The antibody covered a largely helical surface of its target, where glutamines and asparagines lay among acidic side chains, a small hydrophobic patch and adjoining loops. The target was the succinate dehydrogenase flavin-adding protein (antitoxin of CptAB) from a Hyphomicrobiales bacterium.

Target sequence: MIKNLPDTQNRRKRVLWRARHRGMKEMDLMLGRYAEQNLAGMNEAQLTEFETILEVSDALLLDWLTGKSETPDDFQTVMFTQIKSQSFLTSDYKKL

Starting antibody Fv: VH: QVQLVQSGPEVKKPGTSMKISCKASGFTLTNLAVQWVRQARGQRLEWIGWIIVGPGTTNYAQKFQERVTITRDMSTSTAYMELSSLRSEDTAVYYCAAEIKPPFTYGYWGQGTLVTVSS VL: DIQMTQSPSSLSASVGDRVTITCRASQSVRSNLNWYQQKPGRAPKLLIYAASSLHSGVPSRFSGSGSGTDFTLTISSLQPEDFATYYCQQNLRLPLTFGQGTKLEIK

Predicted structure:
Amino acid sequence: MIKNLPDTQNRRKRVLWRARHRGMKEMDLMLGRYAEQNLAGMNEAQLTEFETILEVSDALLLDWLTGKSETPDDFQTVMFTQIKSQSFLTSDYKKL
Amino acid sequence: QVQLVQSGPEVKKPGTSMKISCKASGFTLTNLAVQWVRQARGQRLEWIGWIIVGPGTTNYAQKFQERVTITRDMSTSTAYMELSSLRSEDTAVYYCAAEIKPPFTYGYWGQGTLVTVSS
Amino acid sequence: DIQMTQSPSSLSASVGDRVTITCRASQSVRSNLNWYQQKPGRAPKLLIYAASSLHSGVPSRFSGSGSGTDFTLTISSLQPEDFATYYCQQNLRLPLTFGQGTKLEIK
């Protein structure tokens, strides 16, 4: 019989998997952590923005995050700012 | 059950500093943003800045960049906002608001703190 | 910075009326727009997020629409408890910015 989950639920599962399985450890953790914390609450527009970020290669994302190249205007957004804050090597809370 | 409780009203002289606390009750400030907003009488809501609590990363509106410091204490689930070099134009009600899920939704607001700056 | 402009600045309406409040951004904010209700002496209360998504516990008579630069908050059948000032806020880009507010008075 029908095995389909609602389209939005299936989309969220795929997005979560993509965020966790990039191949570069730092990107897996940064994008995966953001997705785990926020994905369930995203509406369609927010999911579209996050998917657009996930389509960027790990090498290019790393260049933007480290400042080796400038983040394009389309990605200078509140969501991308929150994703960047998921860095492992910052702040007091990582000591836990 | 879930609330943000701010410190009480303050009366300050120009040139001094003020610091407001914003304590989370019924939840823990770990992986969310806390924004600070003020409202002078008859004026719009004005965004001051925010802190992303886990990493402690801050961003401030340019107007406040040289005078504001936003911090947090994770052990007490409390955020703080300090504004220095106070002027009469800084007289306002100051609010903290916490992001809830989904992201960008500021559903938890503190009760507000009236800060009055007068000679 | 993205400027947010609301209209009208104030209006009066009767219980049962359909009320529409608009918000315009100086540049596209996509769907990154919140609506808040604020009653005198109280903190703002979130009504609508992401332009059209109703926040939990908000009555269904409230709705939001629009994208890009033009946004609308609608109250389909005004109730006495809807007396308040309404604010839009964009959250696509920092700094987050608010409209100047629309005061709604109930006749």

Residues are numbered sequentially along each chain, not by an antibody convention. All structures and changes in binding were predicted, not measured. Each round made a substitution in the incumbent, the best design so far.

## Round 1: heavy P55M

The heavy P55M variant's predicted affinity for the target decreased sharply. The proline, in CDR-H2, had rested against target S85, but with methionine the complex could not be modelled reliably. The rigid ring may have been needed to shape the loop.

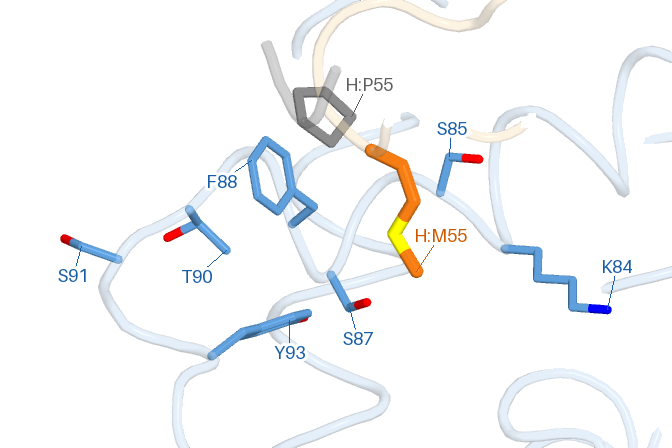
Heavy P55M near target K84, S85 and F88, with the old side chain gray, the new one orange and target residues blue. Here and below, any dashes link polar atoms that lie close in one sampled model; the discussion ignores those that don't recur across predictions.

## Round 2: heavy P103G

Heavy P103G gave a poorer predicted binder than the incumbent. This CDR-H3 proline had lain against target N38, G41 and M42, with its backbone hydrogen-bonded to Q46. Glycine only grazed the surface, and heavy E99 lost its hydrogen bond to target Q82. Removing the ring probably cost both packing and stiffness.

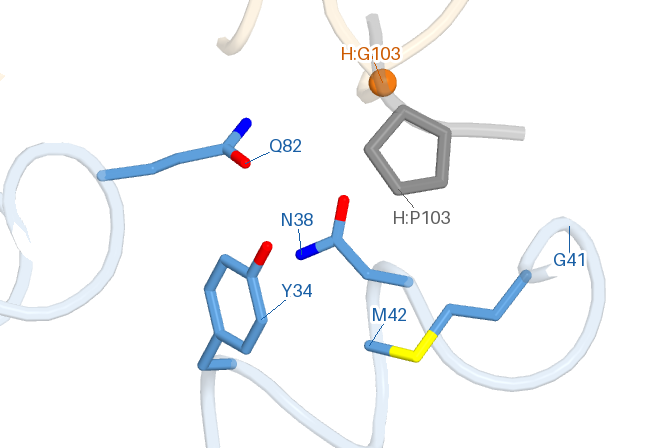
Heavy P103G beside target N38, G41 and M42.

## Round 3: light R93D

The light R93D variant was predicted to lose much of its affinity. The CDR-L3 arginine had formed a salt bridge with target D73 and hydrogen bonds to the backbone of D73 and Q76. Aspartate yielded no dependable complex, plausibly because it removed those bonds and set one negative charge against another.

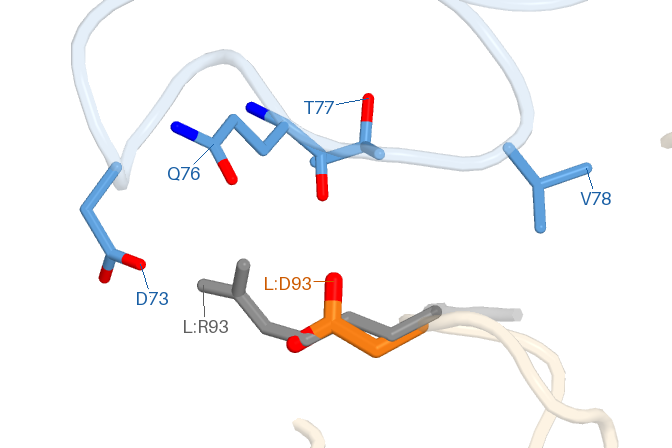
Light R93D, overlaid on the earlier design's pose, near target D73 and Q76.

## Round 4: heavy P102F

The heavy P102F variant showed poorer computed binding. Proline had fitted against target G41, which phenylalanine hardly reached despite its size, and the neighbouring heavy P103 came away from target M42. This suggested a change in the shape of CDR-H3.

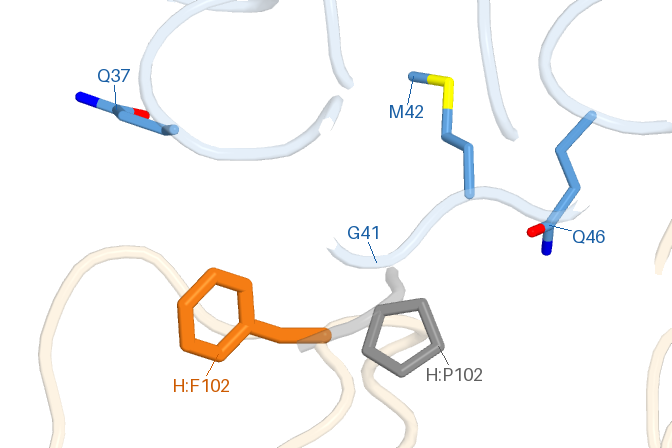
Heavy P102F beside target G41, M42 and Q46.

## Round 5: heavy G54R

With heavy G54R, predicted affinity was raised, and the variant became the incumbent. The CDR-H2 glycine had made no lasting target contact, whereas the arginine's backbone hydrogen-bonded to target Q86. Since the bond came from the main chain, the benefit may have reflected a better-positioned loop more than the added charge.

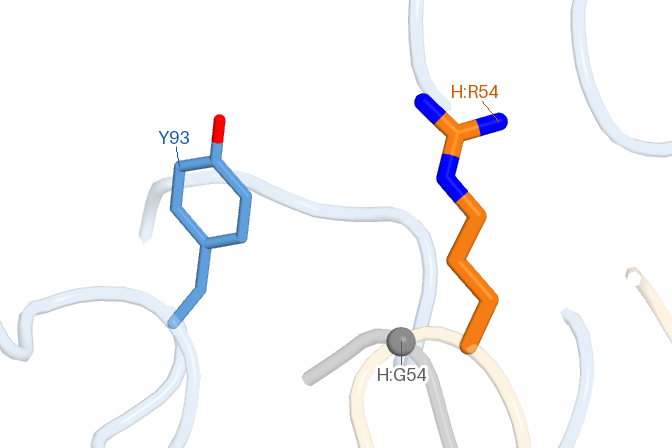
Heavy G54R with target Y93.

## Round 6: light R93T

The light R93T variant's computed affinity fell steeply. In the incumbent, arginine had engaged both the carboxylate and the backbone of target D73. Threonine left the binding geometry uncertain. Because it is neutral, the result suggested that losing arginine was damaging even without charge repulsion.

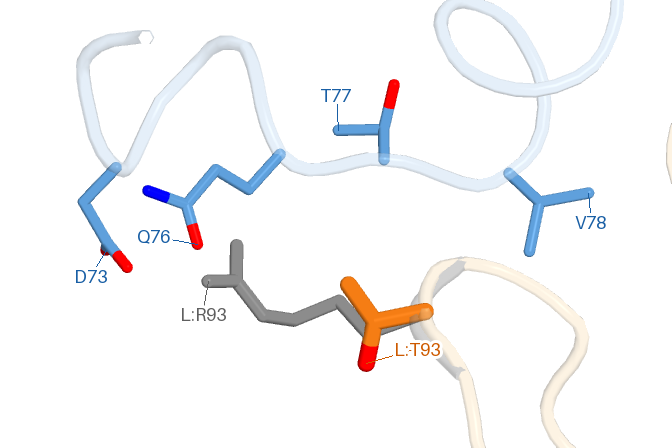
Light R93T, superimposed on the earlier design's pose, near target D73 and Q76.

## Round 7: heavy P102F

Heavy P102F, now in the design carrying heavy R54, gave a far poorer predicted binder than the incumbent. Phenylalanine settled on target A40 instead of G41. Heavy P103 again left target M42, and heavy R54 lost its bond to target Q86. The new contact apparently could not offset these disturbances.

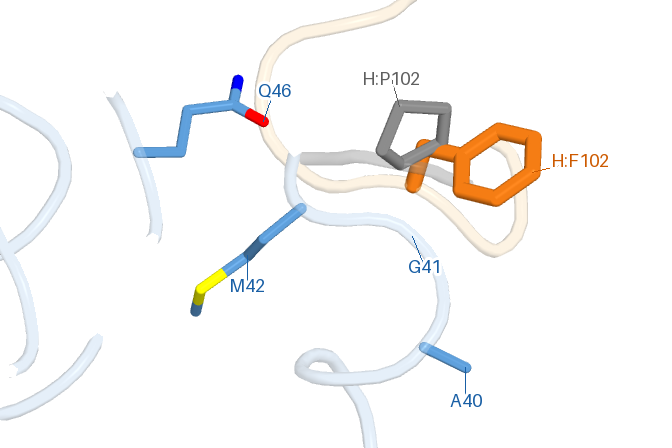
Heavy P102F beside target A40, G41 and M42.

## Round 8: heavy F104L

The heavy F104L variant roughly kept its predicted affinity and was not adopted. At this CDR-H3 position, leucine retained phenylalanine's contacts with target V78 and Q82 but not M79. Meanwhile, heavy P102 reached target M42 and Q46, and heavy T57 met target D92, perhaps balancing the loss.

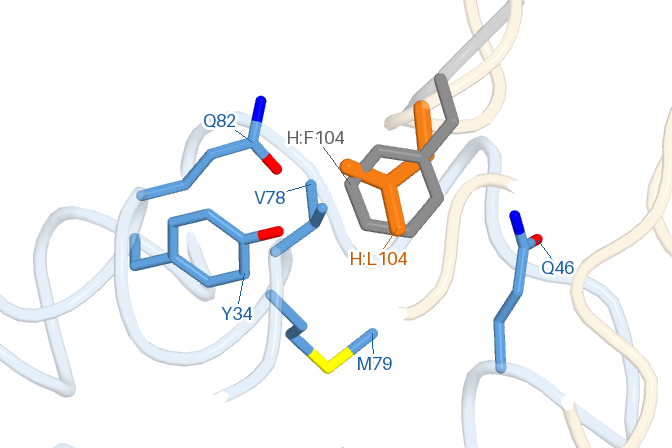
Heavy F104L among target V78, M79 and Q82.

## Round 9: heavy I52L

The heavy I52L variant showed weaker modelled binding. The CDR-H2 isoleucine had spanned target Q82 and S85. Leucine kept only Q82, and the bond from heavy R54 to target Q86 disappeared. These side chains are isomers, so the position of the branch probably mattered.

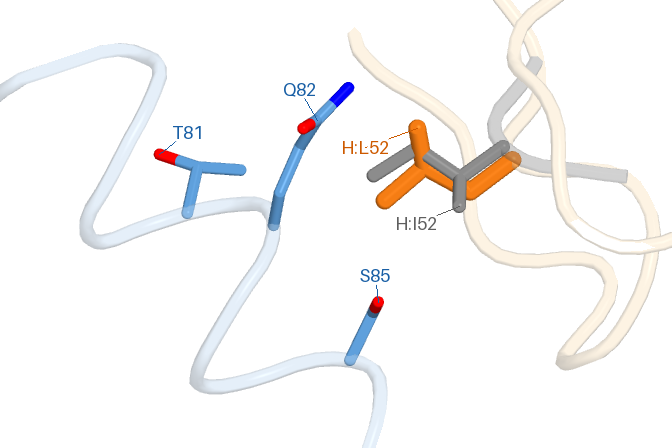
Heavy I52L beside target T81, Q82 and S85.

## Round 10: heavy N59F

With heavy N59F, expected affinity was neither clearly raised nor lowered, and the incumbent stayed. The CDR-H2 asparagine had only brushed target T81. Phenylalanine found no stable partner on the target, although light L94 gained contact with T81.

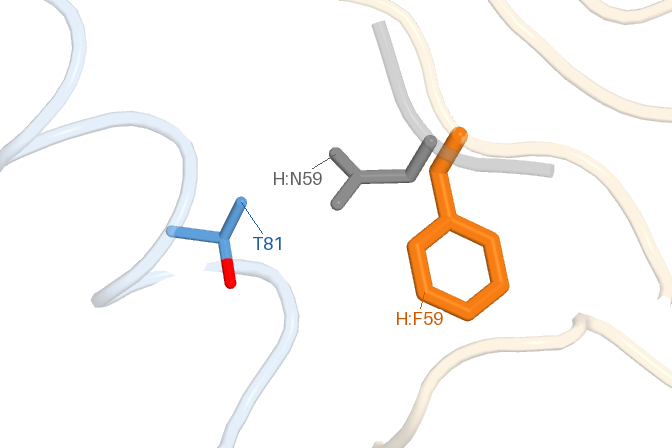
Heavy N59F near target T81.

## Round 11: heavy W50N

The heavy W50N variant's predicted affinity decreased greatly. The CDR-H2 tryptophan had covered target V78 and Q82, whereas asparagine made no persistent contact. Heavy N31, R54 and P103 also lost their interactions with target Q37, Q86 and N38, respectively. The broad ring therefore seemed to help seat the whole heavy chain.

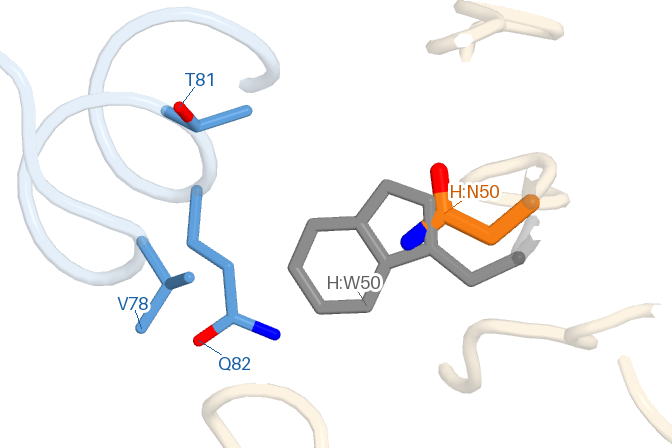
Heavy W50N beside target V78, T81 and Q82.

## Round 12: heavy N59T

Heavy N59T was predicted to make a poorer binder than the incumbent. Threonine gave up the glancing contact with target T81, but phenylalanine had done so without penalty, so that loss alone did not explain the result.

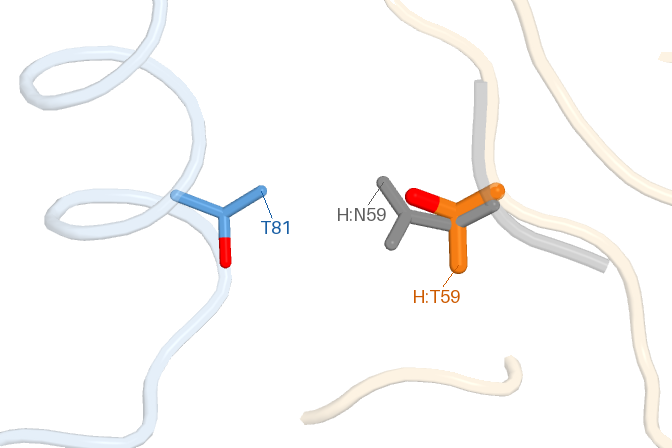
Heavy N59T near target T81.

## Round 13: light R93E

The light R93E variant suffered a large loss of computed affinity. Arginine had paired with target D73, while glutamate produced no trustworthy binding arrangement. Although longer than aspartate, it too carries a negative charge and lacks arginine's hydrogen-bond donors, which probably accounted for the similar outcome.

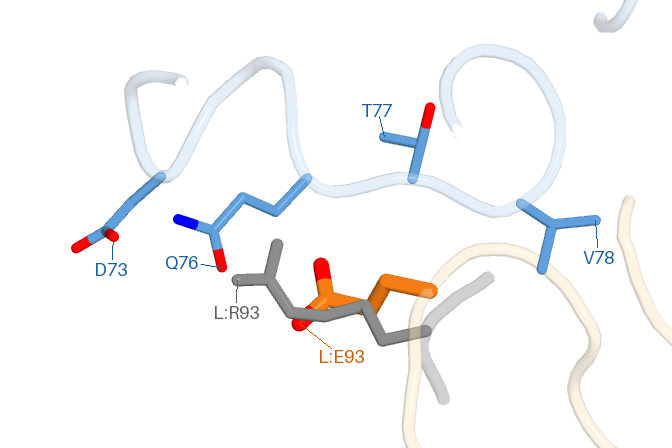
Light R93E near target D73, Q76 and T77.

## Round 14: heavy P103G

The heavy P103G variant, this time built with heavy R54 present, showed poorer predicted binding. Its backbone bond to target Q46 survived, but packing against N38 and M42 vanished, as did the bond between heavy R54 and target Q86. New contacts from heavy P55 to target L89 and heavy F104 to target Q46 apparently did not compensate. Both glycine rounds thus pointed to the value of the proline ring.

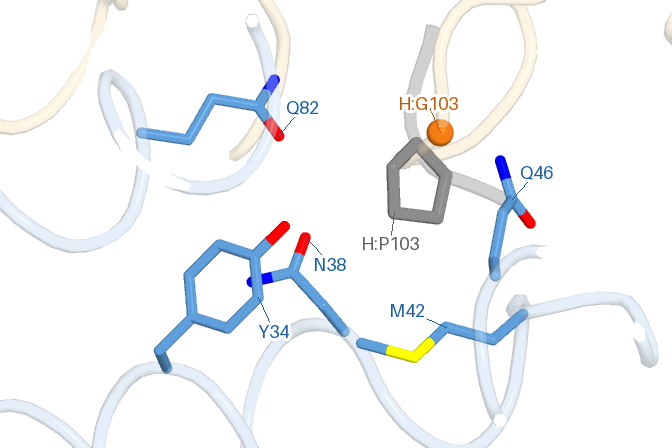
Heavy P103G beside target N38, M42 and Q46.

## Round 15: heavy A33Y

With heavy A33Y, modelled affinity was greatly lowered relative to the incumbent. The CDR-H1 alanine had scarcely reached target Q82. Tyrosine pressed against it, and heavy F104 gained contact with target Q46, but heavy I52 and R54 lost their hold on target Q82 and Q86, respectively. The added bulk probably crowded out CDR-H2.

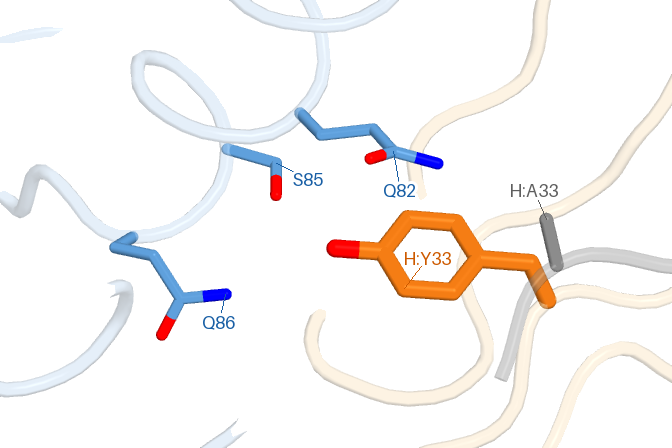
Heavy A33Y beside target Q82, S85 and Q86.

## Round 16: heavy F104S

The heavy F104S variant's predicted affinity increased, and it became the incumbent. Phenylalanine had lain against target V78, M79 and Q82, while serine merely skimmed V78 and Q82. These contacts did not explain the gain. Given leucine's neutral result, the ring seemed dispensable, and a small polar group may have better suited the nearby glutamines.

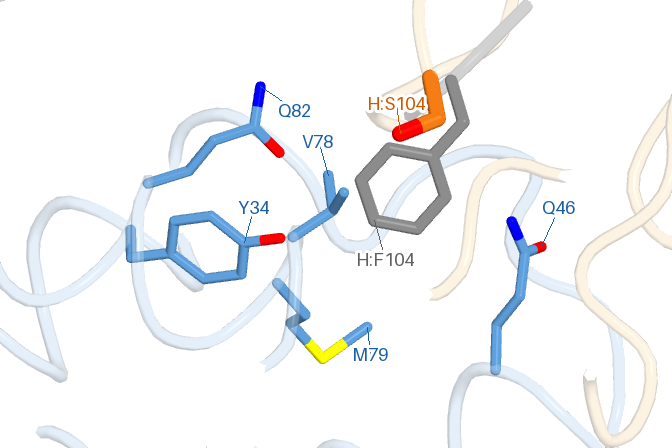
Heavy F104S among target Q46, V78, M79 and Q82.

## Round 17: light R93Y

Light R93Y gave a much poorer predicted binder than the incumbent. Arginine had bonded to target D73 and Q76, and with tyrosine the antibody could not be placed with confidence. A large side chain with a hydroxyl was apparently no replacement for the charged guanidinium group.

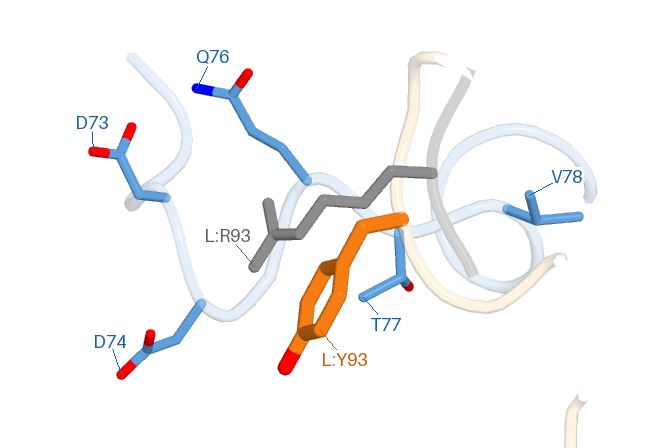
Light R93Y, overlaid on the earlier design's pose, near target D73, D74 and Q76.

## The design and its target

The best design carried heavy G54R/F104S. It was predicted to bind far better than the starting antibody, with moderate confidence in the modelled interface.

Final sequence: VH: QVQLVQSGPEVKKPGTSMKISCKASGFTLTNLAVQWVRQARGQRLEWIGWIIVRPGTTNYAQKFQERVTITRDMSTSTAYMELSSLRSEDTAVYYCAAEIKPPSTYGYWGQGTLVTVSS VL: DIQMTQSPSSLSASVGDRVTITCRASQSVRSNLNWYQQKPGRAPKLLIYAASSLHSGVPSRFSGSGSGTDFTLTISSLQPEDFATYYCQQNLRLPLTFGQGTKLEIK

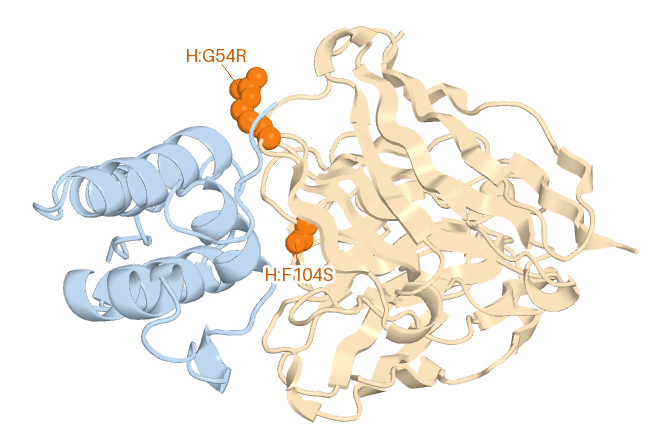
The final complex, with the target pale blue, the binder pale orange and the heavy G54R/F104S side chains as orange spheres.

The predictions favored arginine at light 93, facing target D73 and the nearby backbone. Along the target helix bearing V78, Q82 and S85, they favored the broad aromatic heavy W50, the β-branched heavy I52 and the rigid heavy P55, with heavy R54 bonding through its backbone to target Q86. Around target N38, G41 and M42, they favored prolines at heavy 102 and 103.

Other contacts in the final model went untested, including heavy E99 with target Q82, heavy K101 with target Q37 and N38, light R30 with target E49, and light L92 and L94 with target V78.

The changes to avoid were acidic or neutral replacements at light 93, removal of those prolines, a small residue at heavy 50 and bulk at heavy 33. Neither replacement at heavy 59 helped, and at heavy 104 the predictions preferred small, polar serine to the larger hydrophobic side chains, even though it touched the target less.